# Side-chain edits to a minibinder against the UPF0125 protein GWP57_06605

Target, the UPF0125 protein GWP57_06605 from Pseudomonadota: MQTERITVEVVLAMPDSQAMLEVSIPEGAVVAEAIEKSGIAGRFPQLDVSKLIPGVWGNVVSRGHRLADGDRVELYRPLQIDPREARRQLAQSGRTMRHADDGDAQSPGSSS

Starting minibinder: SPMEEVARLFEELADIYVEASRALNEIESPEERRALKKLMSKVQDNLADLFPILNPGASLGELLQIIAARNQ

The predicted pose of the binder on its target:
């Protein structure tokens, strides 16, 4: 087994914080190791890195996900909105028409 | 209009990025993976250029968050 090194990036994807850190780690290392080696927790001591969601090139992954050379580890905020709720909100915001279950009477506002 | 064209391009590039992100799981060749990541980085650079035009004051972090949510 050859112990070669790979280079990965660790990116903090926060609205008000920016960090992009290159990390050299052994081939076969996992996301958790890249996060630790990046030192990102020490740079942002008020941030609980363990609660962030890791991703690789836009795919959410576990901290045990194996990395390859040139991978980009991204740390996201936990999503606050259920996908079903977000879809419902979108449908609601895009709709401005009246409720029309009574066959479009001439007096629009009374049908509820 | 120019703003509608920017929004359309952003959506198309975001879709391309997401599909490429998923395709990385299917590619085994290290050289092909490296080439795809390089193209994805260029697509992301373009997204990063368009995003603040559509969302003044927005950060790269917000862009990355949106892409990850789109990929869910």
């Amino acid at each position: 087994m050859q112990t070669e090194r790979i280079t990965v990036e660790v990116v903090l994807a926060m609205p008000d914080s920016q960090a992009m850190l290159e990390v050299s780690i052994p081939e076969g290392a996992v996301v958790a190791e890249a996060i630790e080696k990046s030192g990102i927790a020490g740079r942002f001591p008020q941030l609980d890195v363990s609660k962030l969601i890791p991703g690789v090139w836009g795919n959410v992954v576990s901290r045990g996900h194996r990395l390859a050379d040139g991978d980009r580890v991204e740390l996201y905020r936990p999503l606050q909105i259920d996908p079903r709720e977000a879809r419902r909100q979108l449908a609601q915001s895009g709709r401005t028409m009246r409720h029309a279950d009574d066959g479009d009477a001439q007096s629009p506002g009374s049908s509820s | 209009s120019p703003m509608e064209e920017v929004a359309r391009l952003f959506e198309e590039l975001a879709d391309i990025y997401v599909e490429a992100s998923r395709a990385l799981n299917e590619i085994e060749s290290p050289e092909e993976r490296r080439a795809l990541k390089k193209l994805m980085s260029k697509v992301q650079d373009n997204l990063a250029d368009l995003f603040p035009i559509l969302n003044p004051g927005a950060s790269l972090g917000e862009l990355l968050q949106i892409i990850a949510a789109r990929n869910q």

All structures and binding effects described here are predicted by computation, and none is measured in the laboratory.

## 1. Glu62Asp

In the Glu62Asp variant, predicted recognition of the target is about equal to that of the baseline, the best design so far. Glu62, in the binder's third helix, rests against target Pro15. The shorter aspartate instead forms a salt bridge with target Arg77, and the binder shifts. The exchange appears to bring no net gain, and the starting design is kept.

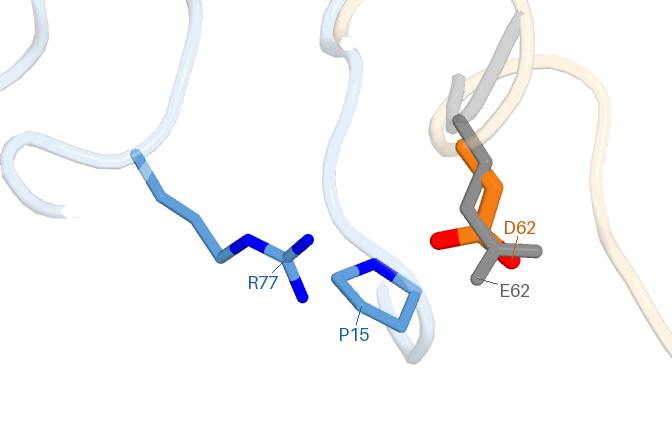
Glu62Asp with target Pro15 and Arg77, showing the old side chain in gray, the new one in orange and target residues in blue. Here and below, any dashes link polar atoms that lie close in one sampled model; the text follows the consensus of the predictions, so the two can differ.

## 2. Ser21Thr

The Ser21Thr variant shows reduced predicted binding. In the first helix, Ser21 hydrogen-bonds to the backbone of target Trp57, and to target Asn59 through both its side chain and its backbone. Threonine only grazes these residues. Although it keeps a hydroxyl, its extra methyl probably prevents the close approach those bonds require.

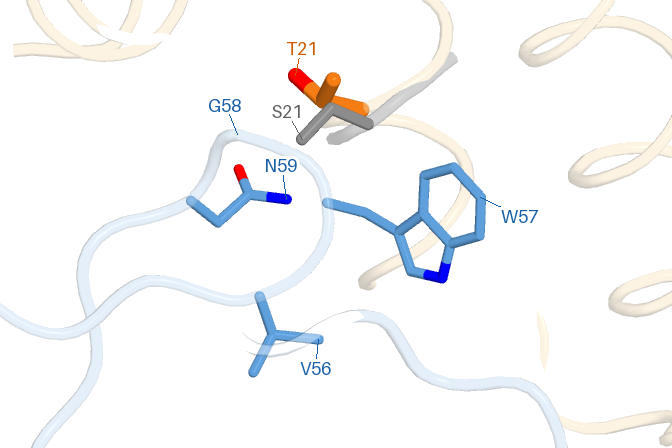
Ser21Thr beside target Val56, Trp57, Gly58 and Asn59.

## 3. Met40Arg

Carrying Met40Arg, the binder is expected to bind far less readily. Met40, in the second helix, lies against target Trp57, a natural partner for a flexible nonpolar side chain. The variant has no reliable modelled placement, so its contacts are unknown, but burying a charge here is plausibly costly.

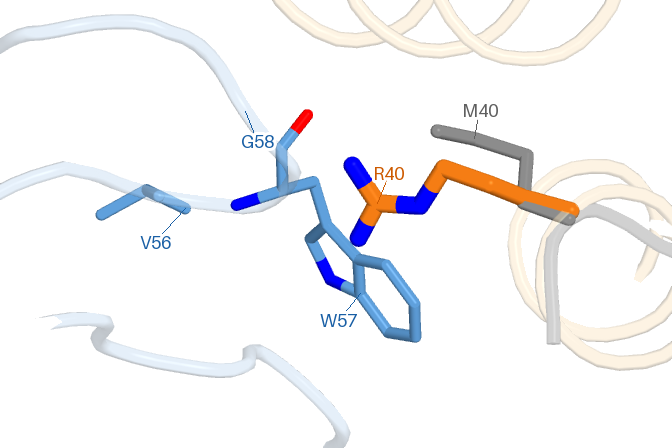
Met40Arg, laid onto the earlier design's pose, with target Val56, Trp57 and Gly58.

## 4. Asn71Gln

The binder bearing Asn71Gln is predicted to hold the target far more weakly than the baseline. Near the end of the third helix, Asn71 hydrogen-bonds to target Asn59 and the backbone of target Gly58. Glutamine offers the same amide one carbon farther out, yet no dependable arrangement emerges, suggesting that reach matters.

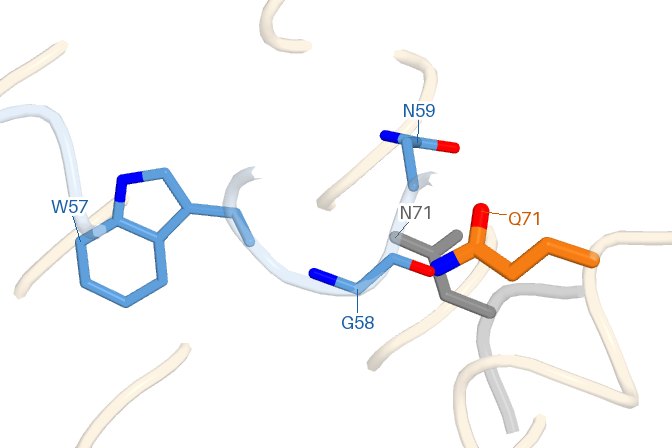
Asn71Gln with target Trp57, Gly58 and Asn59.

## 5. Ala68Leu

In the Ala68Leu variant, modelled recognition is poorer. Both side chains meet target Tyr76 from the third helix, but with leucine the binder moves and its Gln65 loses a hydrogen bond to the backbone of target Arg77. The added bulk seems to displace a helix that already fits closely.

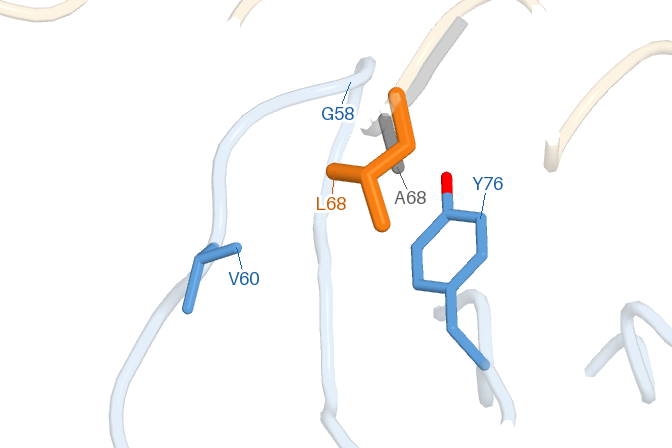
Ala68Leu with target Gly58, Val60 and Tyr76.

## 6. Asn71Glu

The Asn71Glu variant shows greatly reduced predicted binding. No convincing complex replaces the one in which Asn71 bonds to target Gly58 and Asn59. Charged glutamate lacks the amide's hydrogen-bond donor, but neutral glutamine also fares badly, so their shared extra length is the simpler explanation.

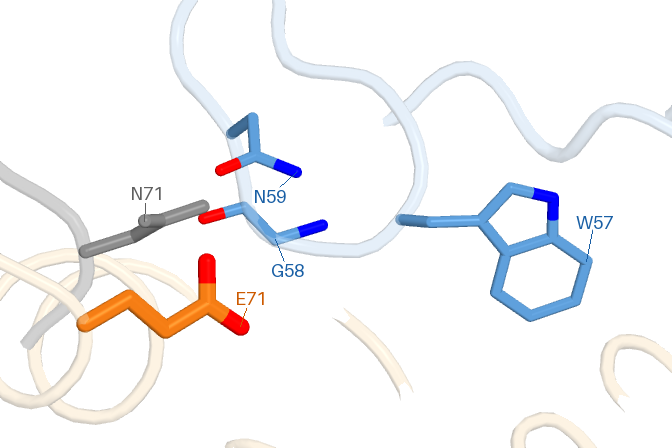
Asn71Glu with target Trp57, Gly58 and Asn59.

## 7. Gln44Glu

With Gln44Glu, the binder is expected to bind more readily. This second-helix position trades a hydrogen bond with target Arg72 for a salt bridge, and binder Tyr17 gains a hydrogen bond to the same arginine. These gains apparently outweigh the like charge of nearby target Glu74. The variant becomes the baseline.

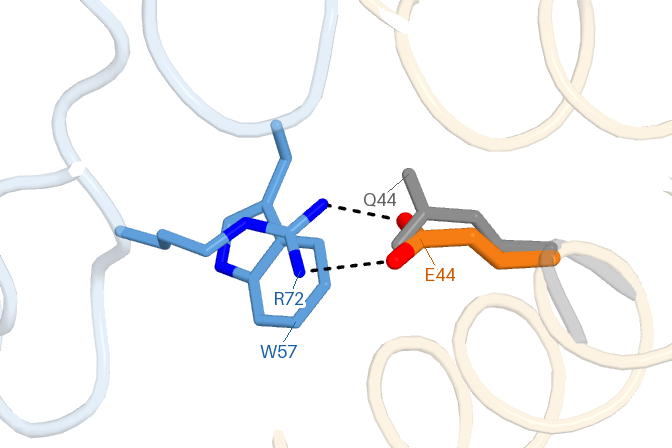
Gln44Glu with target Trp57 and Arg72, the old binder laid onto the new pose.

## 8. Lys37Ser

The binder bearing Lys37Ser adheres better than the baseline in the prediction. From the second helix, Lys37 contacts target Trp57 and Gly70, hydrogen-bonds to the backbone of Asp69 and Gly70, and pairs with Asp71. Serine keeps only the Trp57 contact. Binder Ser59 also loses its bond to the backbone of target Pro15, and binder Asn71 its packing against Gly58.

However, binder Arg34 gains a salt bridge with target Asp69. The smaller residue may free this acidic loop for another partner, although the contacts do not fully explain the gain. Ser37 is carried forward alongside Glu44.

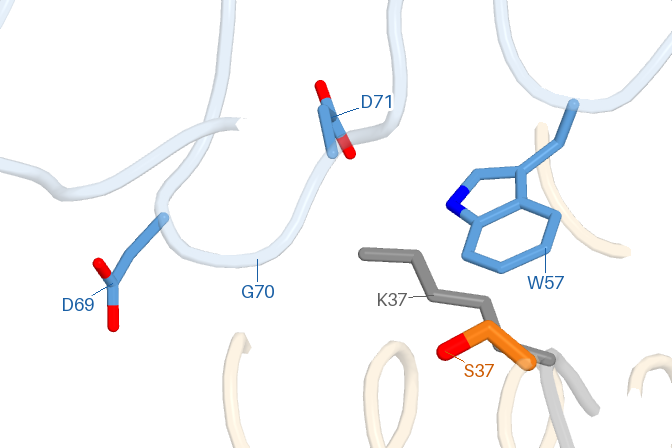
Lys37Ser with target Trp57, Asp69, Gly70 and Asp71.

## 9. Ser59Asp and Arg70Asn

In the variant combining Ser59Asp and Arg70Asn, predicted recognition is poorer. Loop residue 59 goes from brushing target Met14 and Pro15 to brushing only Pro15. In the third helix, Arg70 has no stable partner, whereas asparagine meets target Arg87 and Leu90. The binder shifts, its Phe10, Gln65 and Ile66 gaining contacts with target Ser93, Arg77 and Ala86, respectively. These additions do not account for the decline, and neither edit can be singled out.

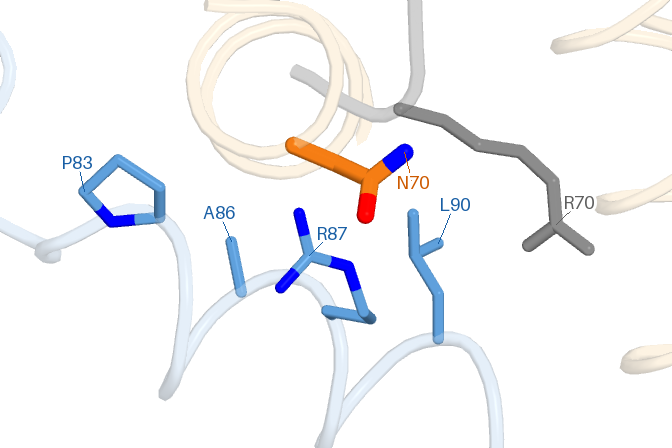
Arg70Asn with target Pro83, Ala86, Arg87 and Leu90.

## 10. Ser37Lys and Ala69Asp

The variant with Ser37Lys and Ala69Asp shows reduced computed binding. The restored lysine again reaches target Asp69, Gly70 and Asp71, while binder Arg34 loses its salt bridge. In the binder's third helix, aspartate gives up the faint contact of Ala69 with target Pro83. The result agrees with the earlier preference for Ser37, though the second edit may contribute.

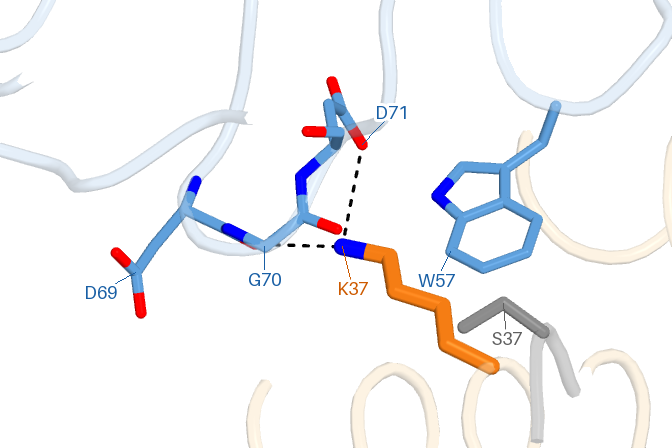
Ser37Lys with target Trp57, Asp69, Gly70 and Asp71.

## 11. Leu64Phe and Ala69Lys

Given Leu64Phe and Ala69Lys, the binder is predicted to bind less readily. Leu64, in the third helix, sits against target Ala13, and phenylalanine also reaches Tyr76. Residue 69 swaps a marginal contact with target Pro83 for one with Gln80. The ring may be too bulky for this strand surface, but its effect cannot be separated from the lysine's.

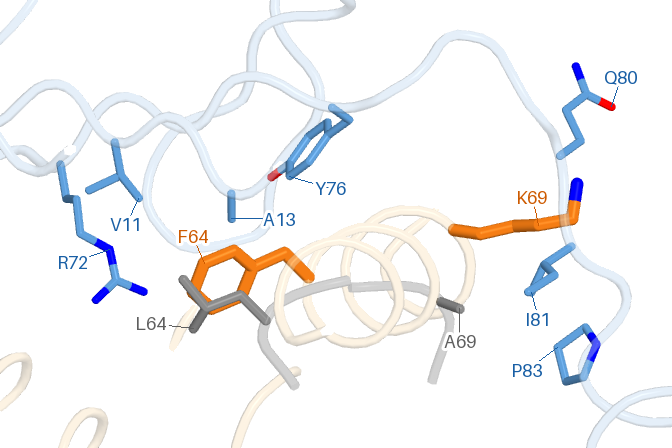
Leu64Phe and Ala69Lys with target Val11, Ala13, Arg72, Tyr76, Gln80, Ile81 and Pro83.

## 12. Tyr17Met

The binder bearing Tyr17Met is expected to hold the target about as well as the baseline. Methionine cannot make this first-helix tyrosine's hydrogen bond to target Arg72 and finds no lasting partner. The binder shifts, and its Asn25 settles against target Asn59, perhaps in compensation. The bond seems dispensable, but Tyr17 stays in the baseline.

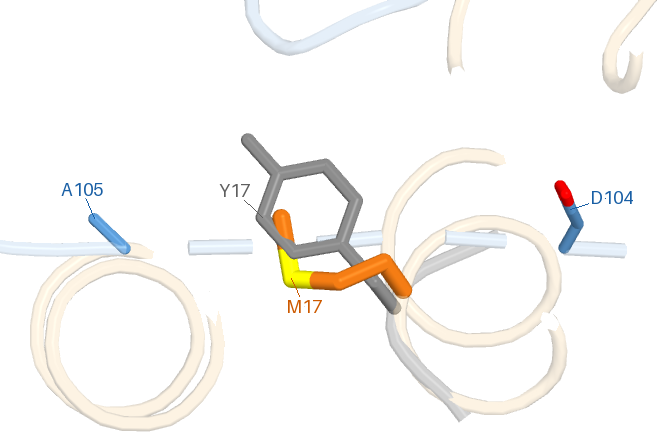
Tyr17Met with target Asp104 and Ala105, the old binder laid onto the new pose.

## 13. Leu54Phe and Glu62Ala

In the variant combining Leu54Phe and Glu62Ala, predicted recognition is better. Residue 54, in the second helix, has no consistent target contact in either form. Residue 62 exchanges packing against target Pro15 for a backbone-to-backbone hydrogen bond with Met14. Binder Ser59 regains its bond to the Pro15 backbone, and the backbone of binder Gly61 bonds to target Gln18.

Alanine may let the third helix approach more closely, or phenylalanine may adjust the binder's own packing. Neither is tested alone, and both enter the baseline.

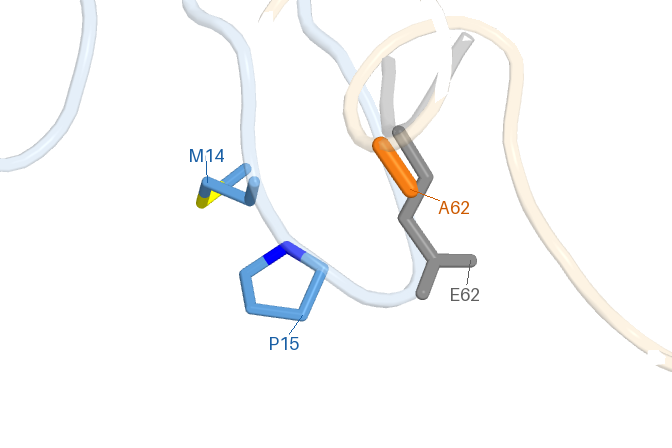
Glu62Ala with target Met14 and Pro15.

## 14. Glu11Gln

The Glu11Gln variant shows sharply reduced predicted binding. Glu11, in the first helix, has no persistent target partner. Glutamine hydrogen-bonds to the backbone of target Ala91, while the bond from binder Gly61 to target Gln18 disappears. Removing the charge may weaken longer-range attraction to target arginines, but the contacts alone hardly explain so large a drop.

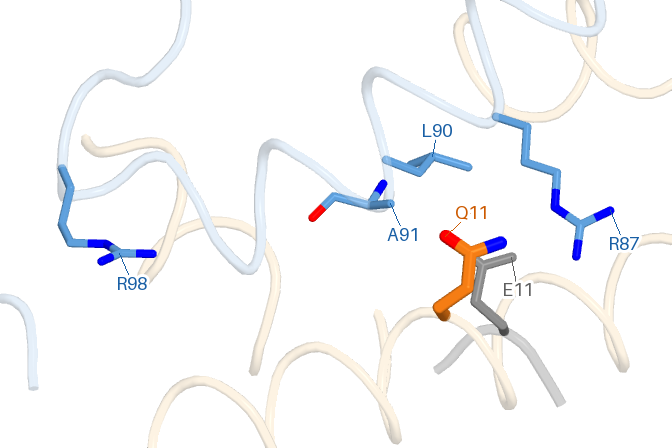
Glu11Gln with target Arg87, Leu90, Ala91 and Arg98.

## 15. Gly61Ile and Leu64Ile

With Gly61Ile and Leu64Ile, the binder is expected to bind far less readily. Ile61 presses against target Ala13 and Gln18 in place of glycine's backbone hydrogen bond. Ile64 packs against target Ala13 and Glu74, which leucine only skims in this baseline. Binder Ser59 loses its bond to target Pro15. The branched side chains probably hold the helix away from its polar partners, though their separate effects are unknown.

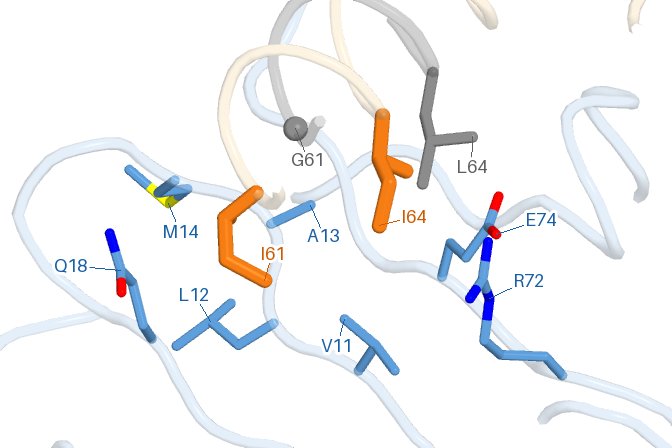
Gly61Ile and Leu64Ile with target Val11, Leu12, Ala13, Met14, Gln18, Arg72 and Glu74.

## 16. Arg22Glu

The binder bearing Arg22Glu is predicted to adhere far worse than the baseline. Either first-helix residue makes only glancing contact with target Asn59, yet the binder shifts and its Gly61 loses the bond to target Gln18. Local contacts do not explain this. Charge reversal may disturb the binder's own acid-rich helix.

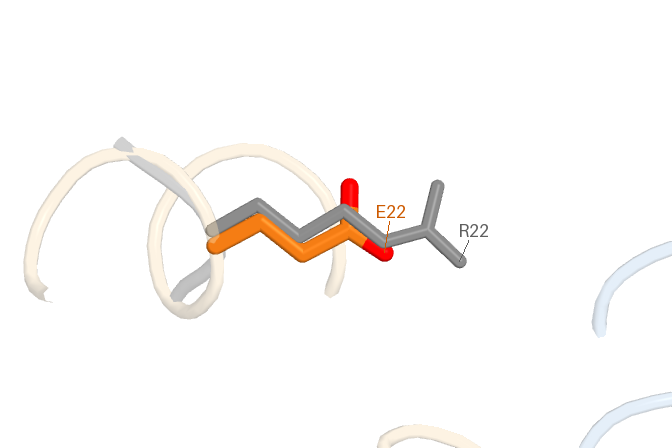
Arg22Glu, with the old binder laid onto the new pose and no target residue close enough to draw.

## What the target asks of a binder

The best design comes from variant 13 and carries Lys37Ser, Gln44Glu, Leu54Phe and Glu62Ala. It is predicted to bind far better than the starting design, with a confidently modelled interface.

Final sequence: SPMEEVARLFEELADIYVEASRALNEIESPEERRALSKLMSKVEDNLADLFPIFNPGASLGALLQIIAARNQ

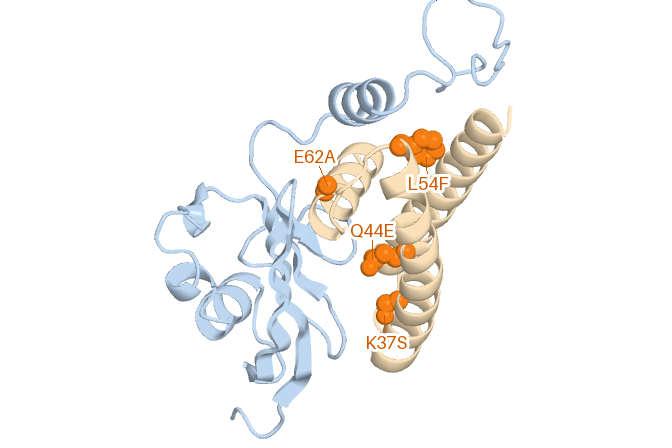
The final complex, with the target in pale blue, the binder in pale orange and side chains that differ from the start as orange spheres.

Around target Trp57, the predictions favor nonpolar packing from binder Leu24 and Met40, with a small serine at 37. The adjoining target Gly58 and Asn59 suit short polar side chains, notably binder Ser21 and Asn71, supported by Asn25. Complementary charges flank this patch, binder Glu44 pairing with target Arg72 and binder Arg33 with target Asp71.

Along target Met14 to Gln18, the favored design hydrogen-bonds through Ser59 and the backbone of Leu60, Gly61 and Ala62, which argues for keeping positions 61 and 62 small. Binder Gln65 and the compact Ala68 cover target Tyr76, with Gln65 also bonding to the Arg77 backbone.

The predictions disfavor branching at binder position 21, arginine at 40, bulk at 68 and extra length at 71, and less certainly the replacement of Gly61 or Leu64. They also favor retaining Glu11 and Arg22, despite their scant direct contact. Extra contacts alone are a poor guide, since several weaker variants gain them while losing hydrogen bonds that involve the backbone.